A binder for this site has to satisfy several kinds of chemistry at once. The target surface combines a positively charged arginine, acidic side chains, two tyrosines and small greasy patches, mostly on helices. Polar groups need partners, and the greasy parts need cover. The target is a NIL domain-containing protein from Leptolyngbyaceae, and the binder is a nanobody. The structures were all modelled, and whether a replacement strengthened, weakened or preserved binding was computed too, never measured.

Target sequence: MTFQVASMKHSIRIQIPQALHQEPIIYQLITDYHLVVNIKAAILDQKASGGGWFDLTLDGDSSQIRTALEYLSRVGVEIWNGSLSSQL

Starting nanobody: EVQLQASGGGLVQAGGSLRLSCAASRSISNINIEGWYRQAPGKQRELVASITSRGTTFYPDSVKGRFAISRDNAENTVYLQMNSLKPEDTAVYYCNTGLSNGRDFWGQGTQVTVSS

Structure prediction before any mutation:
Amino acid sequence: MTFQVASMKHSIRIQIPQALHQEPIIYQLITDYHLVVNIKAAILDQKASGGGWFDLTLDGDSSQIRTALEYLSRVGVEIWNGSLSSQL
Amino acid sequence: EVQLQASGGGLVQAGGSLRLSCAASRSISNINIEGWYRQAPGKQRELVASITSRGTTFYPDSVKGRFAISRDNAENTVYLQMNSLKPEDTAVYYCNTGLSNGRDFWGQGTQVTVSS
């Protein structure tokens, strides 16, 4: 017998600037915001300048996804294609 | 439980400086991110500075280069140094401490008024 908990999958593209390359962004999405995170694609700068683009799928409930997106905004991550994107 | 006390606001002429303090009533484990927000009358609260538990800072363009956030772990206090103040910086400033478990705490706010 299996219990199923409803969750949503939310796809975003993020840009993690060089200043944040030592911040464990993906780890915190998983551990602090309780999301299942799939990295669908990533583009990293070969010269180690630190910037990177990530296409992610976030799987969790809507409140967890919302607070995770707020966290990303608070630390200066650019969010593209997010359903909650109201930042500049 | 944990209470945040924001202080250091006041009246200052344009071009002046203020330093805000946000003192926690006890040490806080599992801090994820701390920040300063401001809210002018009739406007939504906006982020003006944040600092992660690892020390990484972020500032929106409106204050970058003029504001600096810092944390003193021994004093359980977060500071906001505000330089080159402008009349549009006039607002109530709030500090926030966000925890790893998604819970957060807010200070009561301190008024900053910048006269031209």
């Amino acid at each position: 017998m299996t219990f199923q908990v409803a969750s949503m999958k939310h796809s975003i593209r993020i840009q993690i600037p060089q200043a944040l390359h030592q911040e464990p962004i993906i780890y915190q999405l998983i551990t602090d915001y309780h999301l299942v995170v799939n990295i669908k694609a990533a583009i990293l700068d070969q010269k180690a300048s630190g910037g990177g683009w990530f296409d992610l799928t976030l799987d969790g409930d809507s409140s967890q996804i919302r607070t995770a997106l707020e966290y990303l905004s608070r630390v200066g991550v650019e969010i593209w294609n997010g359903s909650l994107s109201s930042q500049l | 439980e944990v209470q945040l006390q924001a202080s250091g606001g006041g009246l200052v002429q344009a071009g002046g400086s203020l330093r805000l303090s946000c003192a926690a009533s006890r040490s806080i484990s599992n801090i994820n991110i701390e920040g300063w927000y401001r809210q002018a009358p009739g406007k939504q609260r906006e982020l003006v500075a944040s600092i992660t538990s690892r020390g990484t800072t972020f500032y929106p363009d409106s204050v970058k280069g003029r504001f600096a956030i810092s944390r003193d772990n021994a004093e359980n206090t977060v500071y906001l140094q505000m330089n080159s103040l402008k009349p549009e910086d006039t607002a109530v400033y709030y500090c926030n401490t966000g925890l790893s478990n998604g819970r957060d705490f807010w200070g009561q706010g301190t008024q900053v008024t910048v006269s031209s």

On the target, R74 lay near the middle of the modelled site, with Y71 and V75 close by, D32 and Y33 on one side, and E23 and P24 on another. Each variant below was built on the running best, which at first was the starting nanobody.

### Variant 1: position 58

The replacement was F to A at position 58, in the binder's CDR2. F58 had packed against the target's V75 and G76, a small greasy patch.

This variant ranked lower than the starting design, which remained the running best. The model gave no reliable placement for A58. Alanine has far less nonpolar surface than phenylalanine, so lost cover over V75 and G76 is the likely reason.

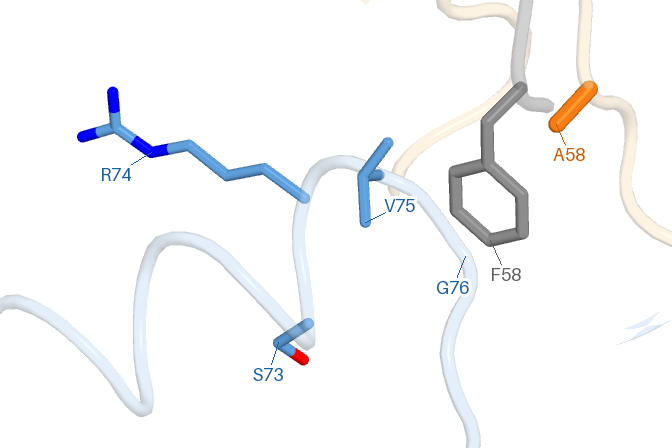
Close-up of F to A at position 58, with the old side chain in gray, the new one in orange and target residues S73, R74, V75 and G76 in blue. Dashes in these pictures mark polar contacts in a single prediction; only those that persist from model to model count as bonds in the text.

### Variant 2: positions 32, 98 and 100

Three replacements came together: N to L at position 32 in CDR1, and G to A at position 98 and S to K at position 100, both in CDR3. N32 had hydrogen-bonded to the target's Y33 and packed on Y71, G98 had made only marginal contact with R74, and S100 had rested against D32.

Together they underperformed in silico, and none was kept. No new side chain was placed with confidence. A lysine near the acidic D32 might have been expected to help, so the contacts do not explain the result, and no single replacement can be blamed.

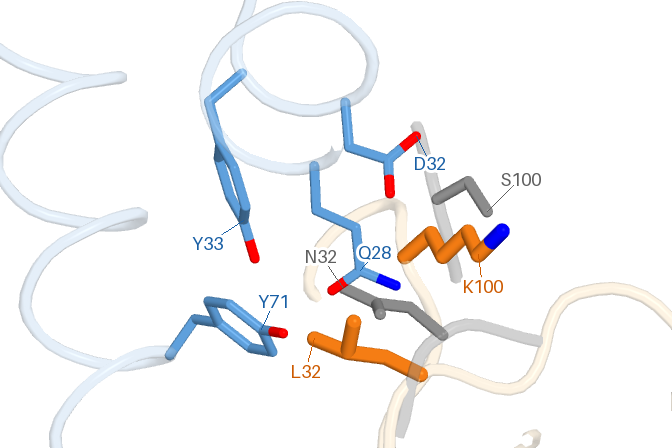
Close-up of N to L at position 32 and S to K at position 100, with target residues Q28, D32, Y33 and Y71.

### Variant 3: positions 32, 98 and 104

Again three replacements arrived at once: N to S at position 32, G to W at position 98 and D to E at position 104. N32 still had its hydrogen bond to Y33 and its packing on Y71, while G98 and D104, both in CDR3, had only grazed R74.

This variant outperformed the starting design in silico, and all three replacements were carried forward. S32 kept only slight contact with Y33 and Y71. W98, however, now covered T67, E70, Y71 and R74, E104 formed a salt bridge with R74, and I33 gained contact with Y71. A large aromatic surface and a longer acidic side chain facing an arginine probably outweighed the loss at position 32, though their shares cannot be separated.

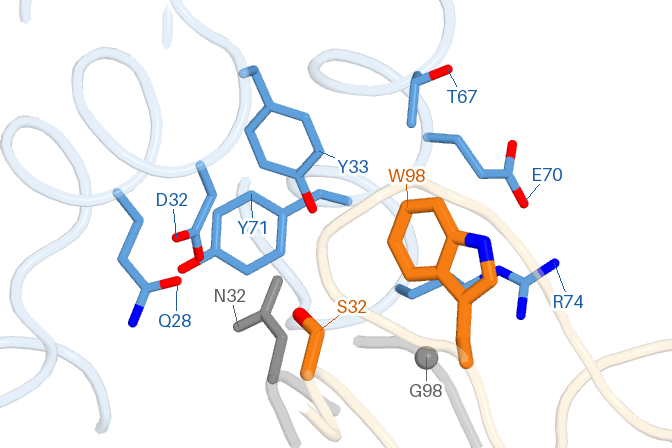
Close-up of G to W at position 98 and N to S at position 32, with target residues Q28, D32, Y33, T67, E70, Y71 and R74.

### Variant 4: position 98

Here the only replacement was W to Y at position 98, where the tryptophan had been lying across T67, E70, Y71 and R74.

The change was predicted to be tolerated: it ranked about level with the running best, which kept its tryptophan. Y98 hydrogen-bonded to the backbone of T67 and still packed on T67, E70 and R74, but not on Y71. S32 gained a hydrogen bond to Y33, while I33 lost its contact with Y71. Tyrosine is also aromatic, and its added polar contact may have offset its smaller surface.

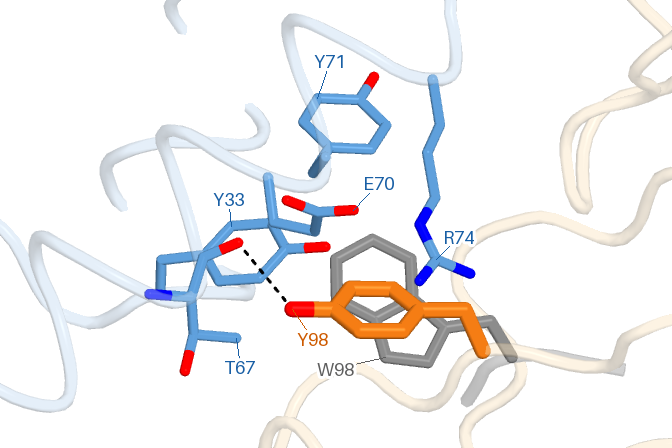
Close-up of W to Y at position 98, with target residues Y33, T67, E70, Y71 and R74.

### Variant 5: positions 58, 98 and 102

This variant joined F to R at position 58, W to F at position 98 and G to L at position 102 in CDR3. F58 had covered V75 and G76, W98 had spanned T67, E70, Y71 and R74, and G102 had sat just within reach of T67.

The combination was predicted to be severely damaging and was dropped. None of the three new side chains had a dependable position. An arginine at position 58 would put positive charge on a greasy patch beside R74, a plausible problem, but the grouping hides which replacement mattered most.

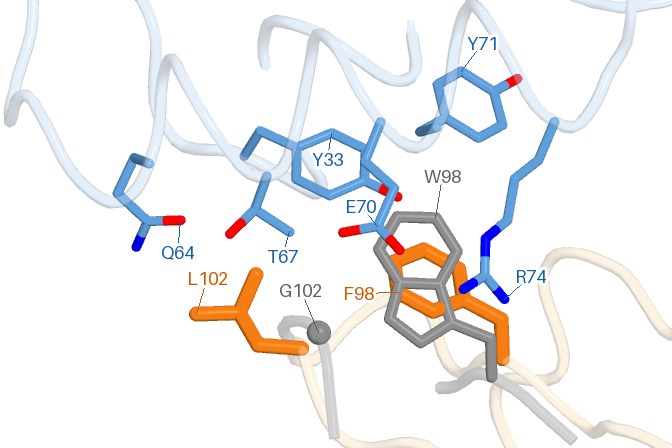
Close-up of W to F at position 98 and G to L at position 102, with target residues Y33, Q64, T67, E70, Y71 and R74.

### Variant 6: positions 32, 33 and 98

The replacements were S to I at position 32, I to V at position 33 and W to L at position 98. S32 had made slight contact with Y33 and Y71, I33 had packed on Y71, R74 and V75, and W98 had kept its broad contact.

Taken together, they scored on a par with the running best, which stayed unchanged. I32 packed on Y71, V33 kept R74 and V75 but lost Y71, and L98 held only Y71 and R74. The new greasy contact at position 32 may have compensated for what was lost at the other two.

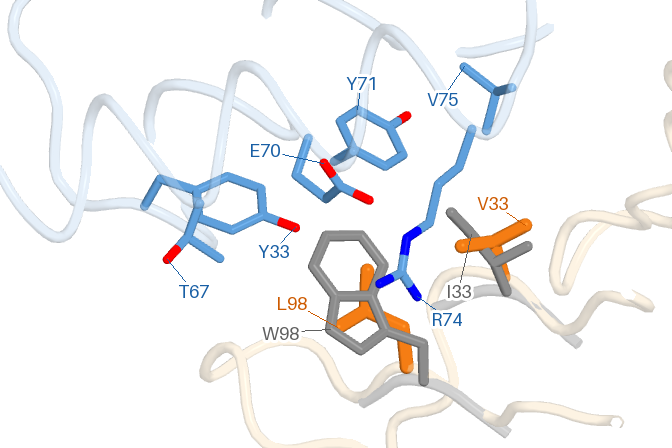
Close-up of W to L at position 98 and I to V at position 33, with target residues Y33, T67, E70, Y71, R74 and V75.

### Variant 7: positions 52, 58 and 102

T to S at position 52, F to Y at position 58 and G to D at position 102 were introduced together. T52, in CDR2, had hydrogen-bonded to E23 and packed on E23 and V75. F58 had covered V75 and G76, and G102 had little contact beyond the edge of T67.

The trio was inferior by the score and was not adopted. S52 kept the hydrogen bond but lost the packing, Y58 held the same two neighbors, and D102 packed on T67. Elsewhere, R54 lost its contact with E23, while S32 gained a hydrogen bond to Y33. Serine lacks threonine's methyl group, which may account for part of the loss.

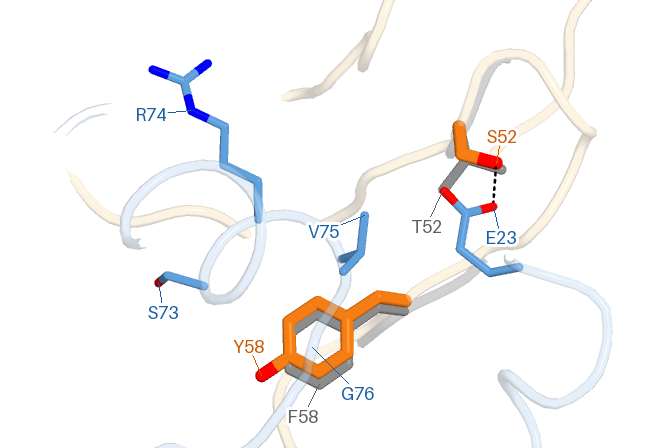
Close-up of F to Y at position 58 and T to S at position 52, with target residues E23, S73, R74, V75 and G76.

### Variant 8: position 100

The single replacement was S to P at position 100, where the serine had touched D32 and Y33 only lightly.

It was predicted to be advantageous, and P100 entered the running best. The proline packed on D32, its backbone hydrogen-bonded to Y33, and W98 gained contact with Y33. Proline's ring offers more nonpolar surface than serine and restricts the backbone, which may have favored this arrangement.

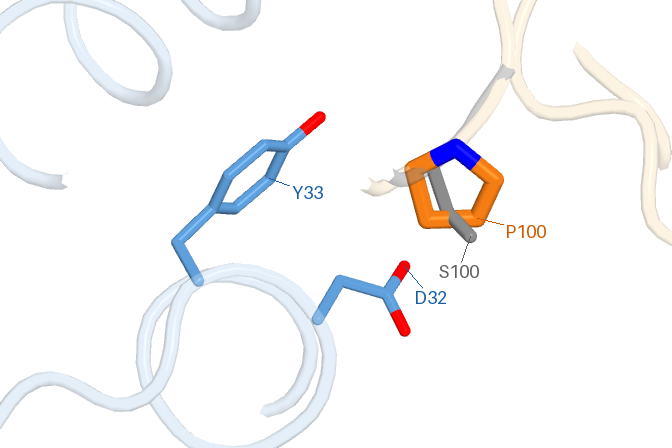
Close-up of S to P at position 100, with target residues D32 and Y33.

### Variant 9: position 96

N to A at position 96 in CDR3 removed a side chain that had hydrogen-bonded to R74.

The variant ranked lower, so N96 was retained. A96 had no lasting contact with the target. Y37 also lost its hydrogen bond to R74, and I33 and W98 lost packing on Y71 and Y33 respectively, despite new contacts to Y33 from S32 and P100. Alanine cannot replace asparagine's polar side chain, which probably left R74 less well satisfied.

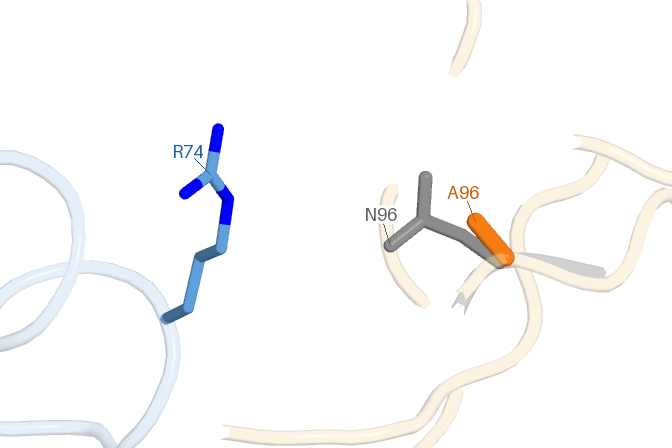
Close-up of N to A at position 96, with target residue R74.

### Variant 10: position 100

P to I at position 100 tested another nonpolar side chain where P100 had packed on D32 and its backbone had bonded to Y33.

Isoleucine was inferior by the score, and the proline stayed. I100 still packed on D32, but the backbone hydrogen bond to Y33 was gone. L47 also lost its contact with R74, although S32 gained a hydrogen bond to Y33. Isoleucine lacks proline's backbone restraint, a likely part of the difference.

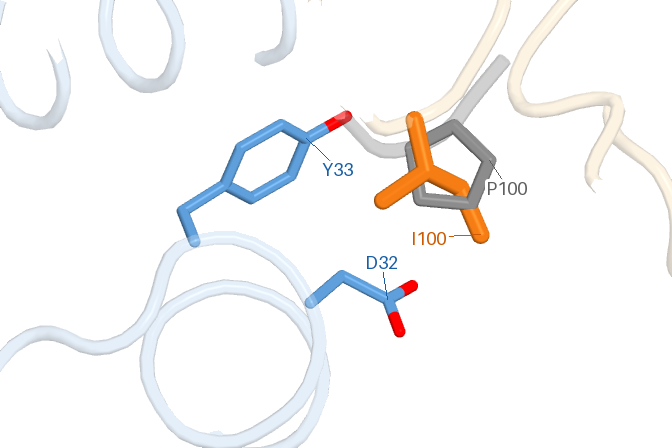
Close-up of P to I at position 100, with target residues D32 and Y33.

### Variant 11: position 104

The replacement was E to I at position 104, whose glutamate had formed a salt bridge with R74.

This was predicted to be severely damaging, and E104 was kept. I104 had no trustworthy placement. An uncharged side chain cannot pair with arginine's positive charge, which is the likeliest cause.

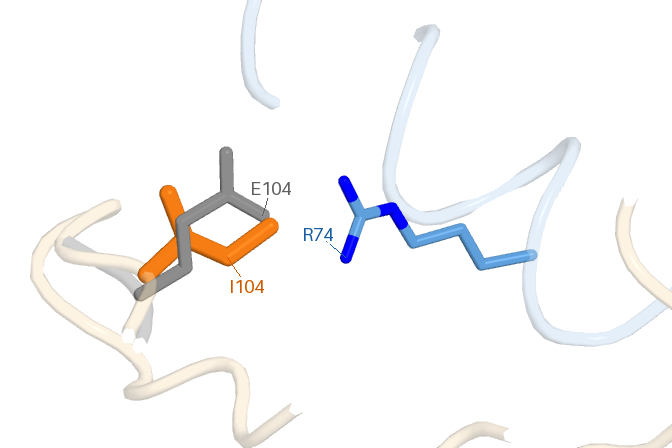
Close-up of E to I at position 104, laid onto the earlier design's pose, with target residue R74.

### Variant 12: position 33

I to L at position 33 in CDR1 exchanged one greasy side chain for another of the same size but different shape. I33 had packed on Y71, R74 and V75.

The leucine variant outperformed its parent in silico, and L33 was carried forward. L33 touched the same three residues. The differences lay elsewhere: Y37 packed on R74, W98 exchanged packing on Y33 for a hydrogen bond to it, and the backbones of N101 and D32 became hydrogen-bonded. Leucine's shape may simply have suited the pocket better.

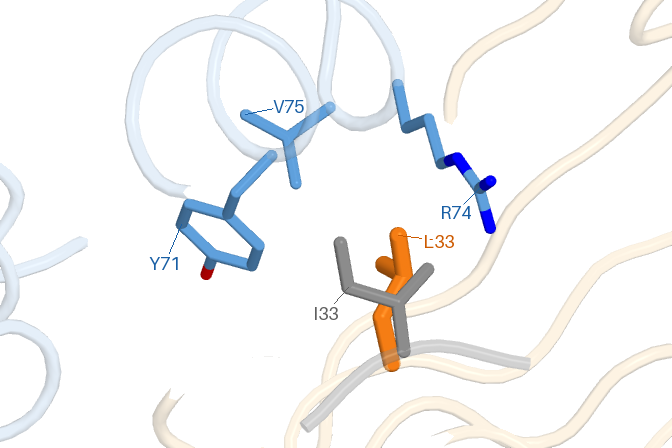
Close-up of I to L at position 33, with target residues Y71, R74 and V75.

### Variant 13: position 50

S to E at position 50 in CDR2 altered a small side chain that had hydrogen-bonded to the backbone of R74.

The replacement ranked far lower and was rejected. E50 could not be placed with confidence. Negative charge near an arginine might sound helpful, but glutamate is much larger than serine, and the space there was probably too tight.

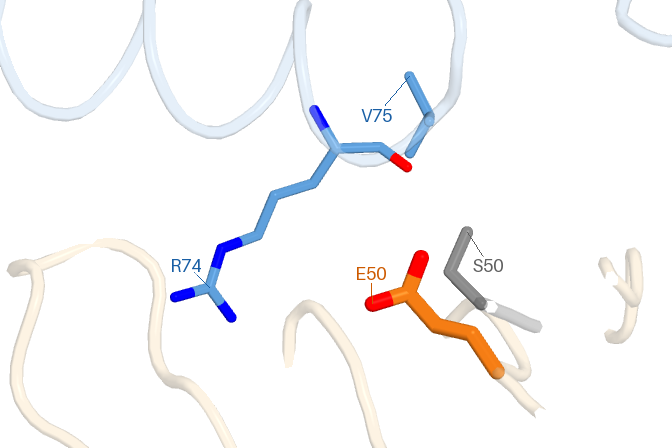
Close-up of S to E at position 50, with target residues R74 and V75.

### Variant 14: positions 33, 54 and 100

L to N at position 33, R to P at position 54 in CDR2 and P to I at position 100 were combined. L33 had packed on Y71, R74 and V75, R54 on E23 and P24, and P100 on D32.

The group underperformed badly in silico, leaving the running best intact. The model settled on no clear position for any of the three. Losing greasy cover at position 33 and positive charge near E23 could both have contributed, but their effects cannot be divided.

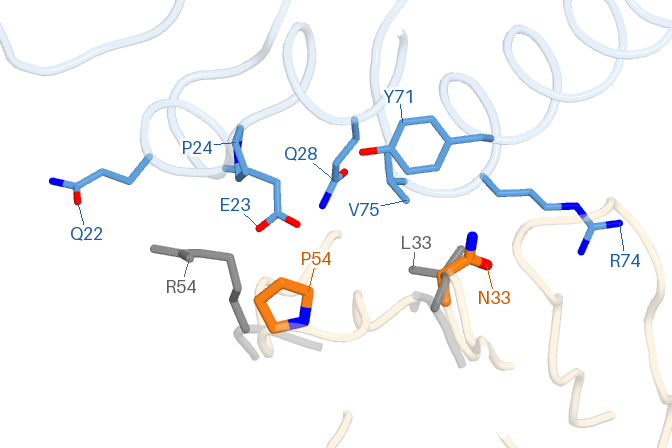
Close-up of L to N at position 33 and R to P at position 54, with target residues Q22, E23, P24, Q28, Y71, R74 and V75.

### Variant 15: position 102

G to L at position 102 was now tried alone. The glycine had been only marginally in contact with Y33 and T67.

It was predicted to be strongly damaging, and G102 remained. L102 did pack on T67, but the backbone hydrogen bond between N101 and D32 disappeared. The bulkier side chain probably disturbed the loop more than its new contact repaid.

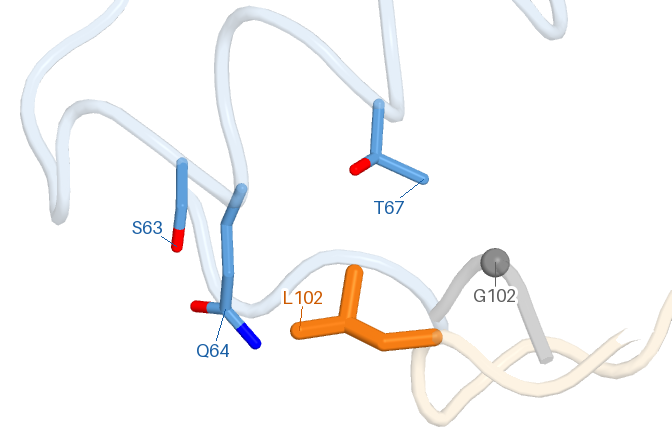
Close-up of G to L at position 102, with target residues S63, Q64 and T67.

### Variant 16: position 33

L to R at position 33 put a charged side chain where the leucine had packed on Y71, R74 and V75.

The variant ranked far below the running best, and L33 stayed. R33 had no credible placement. Placing positive charge beside R74, in a spot that had held a greasy side chain, is the probable reason.

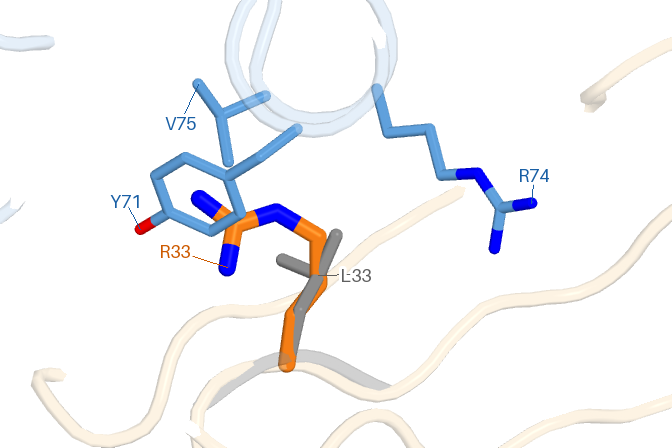
Close-up of L to R at position 33, laid onto the earlier design's pose, with target residues Y71, R74 and V75.

### The best design and what this target wants

The overall best was the variant 12 design, which carried S32, L33, W98, P100 and E104. It ranked far above the starting nanobody, with moderate confidence in its modelled interface.

Final nanobody: EVQLQASGGGLVQAGGSLRLSCAASRSISNISLEGWYRQAPGKQRELVASITSRGTTFYPDSVKGRFAISRDNAENTVYLQMNSLKPEDTAVYYCNTWLPNGREFWGQGTQVTVSS

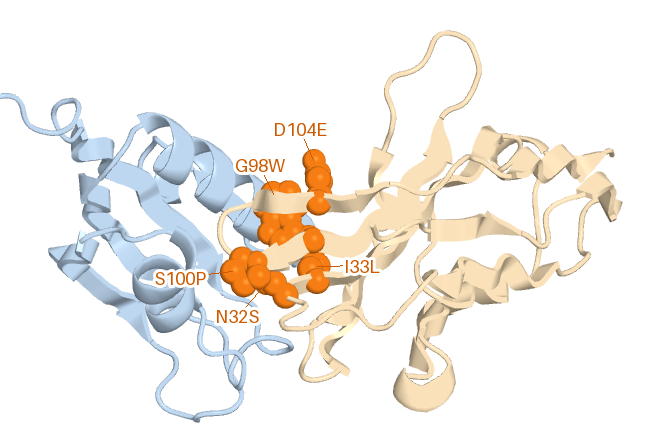
The whole final complex, with the target in pale blue, the binder in pale orange and the side chains that differ from the start as orange spheres.

The predictions favored a binder that surrounds R74 with complementary groups. Position 104 needed an acid, with glutamate the proven choice within the model, and position 96 a polar side chain such as asparagine. Position 50 favored a small serine, not a glutamate.

Greasy cover mattered around these polar contacts. Position 33 favored leucine over isoleucine, and arginine there was strongly disfavored. Position 58 favored phenylalanine over alanine; tyrosine and arginine fared poorly there only in combinations. Position 98 suited a broad aromatic, either tryptophan or tyrosine, while leucine held level only alongside other replacements.

In the rest of CDR3, position 100 favored proline over serine and isoleucine, and position 102 favored glycine, with leucine there best avoided. Position 32 was more forgiving, though it was never tested alone. In CDR2, T52, R54 and T56 lay against E23. Keeping them is the cautious choice, since changes at the first two were tried only in groups and T56 was never varied.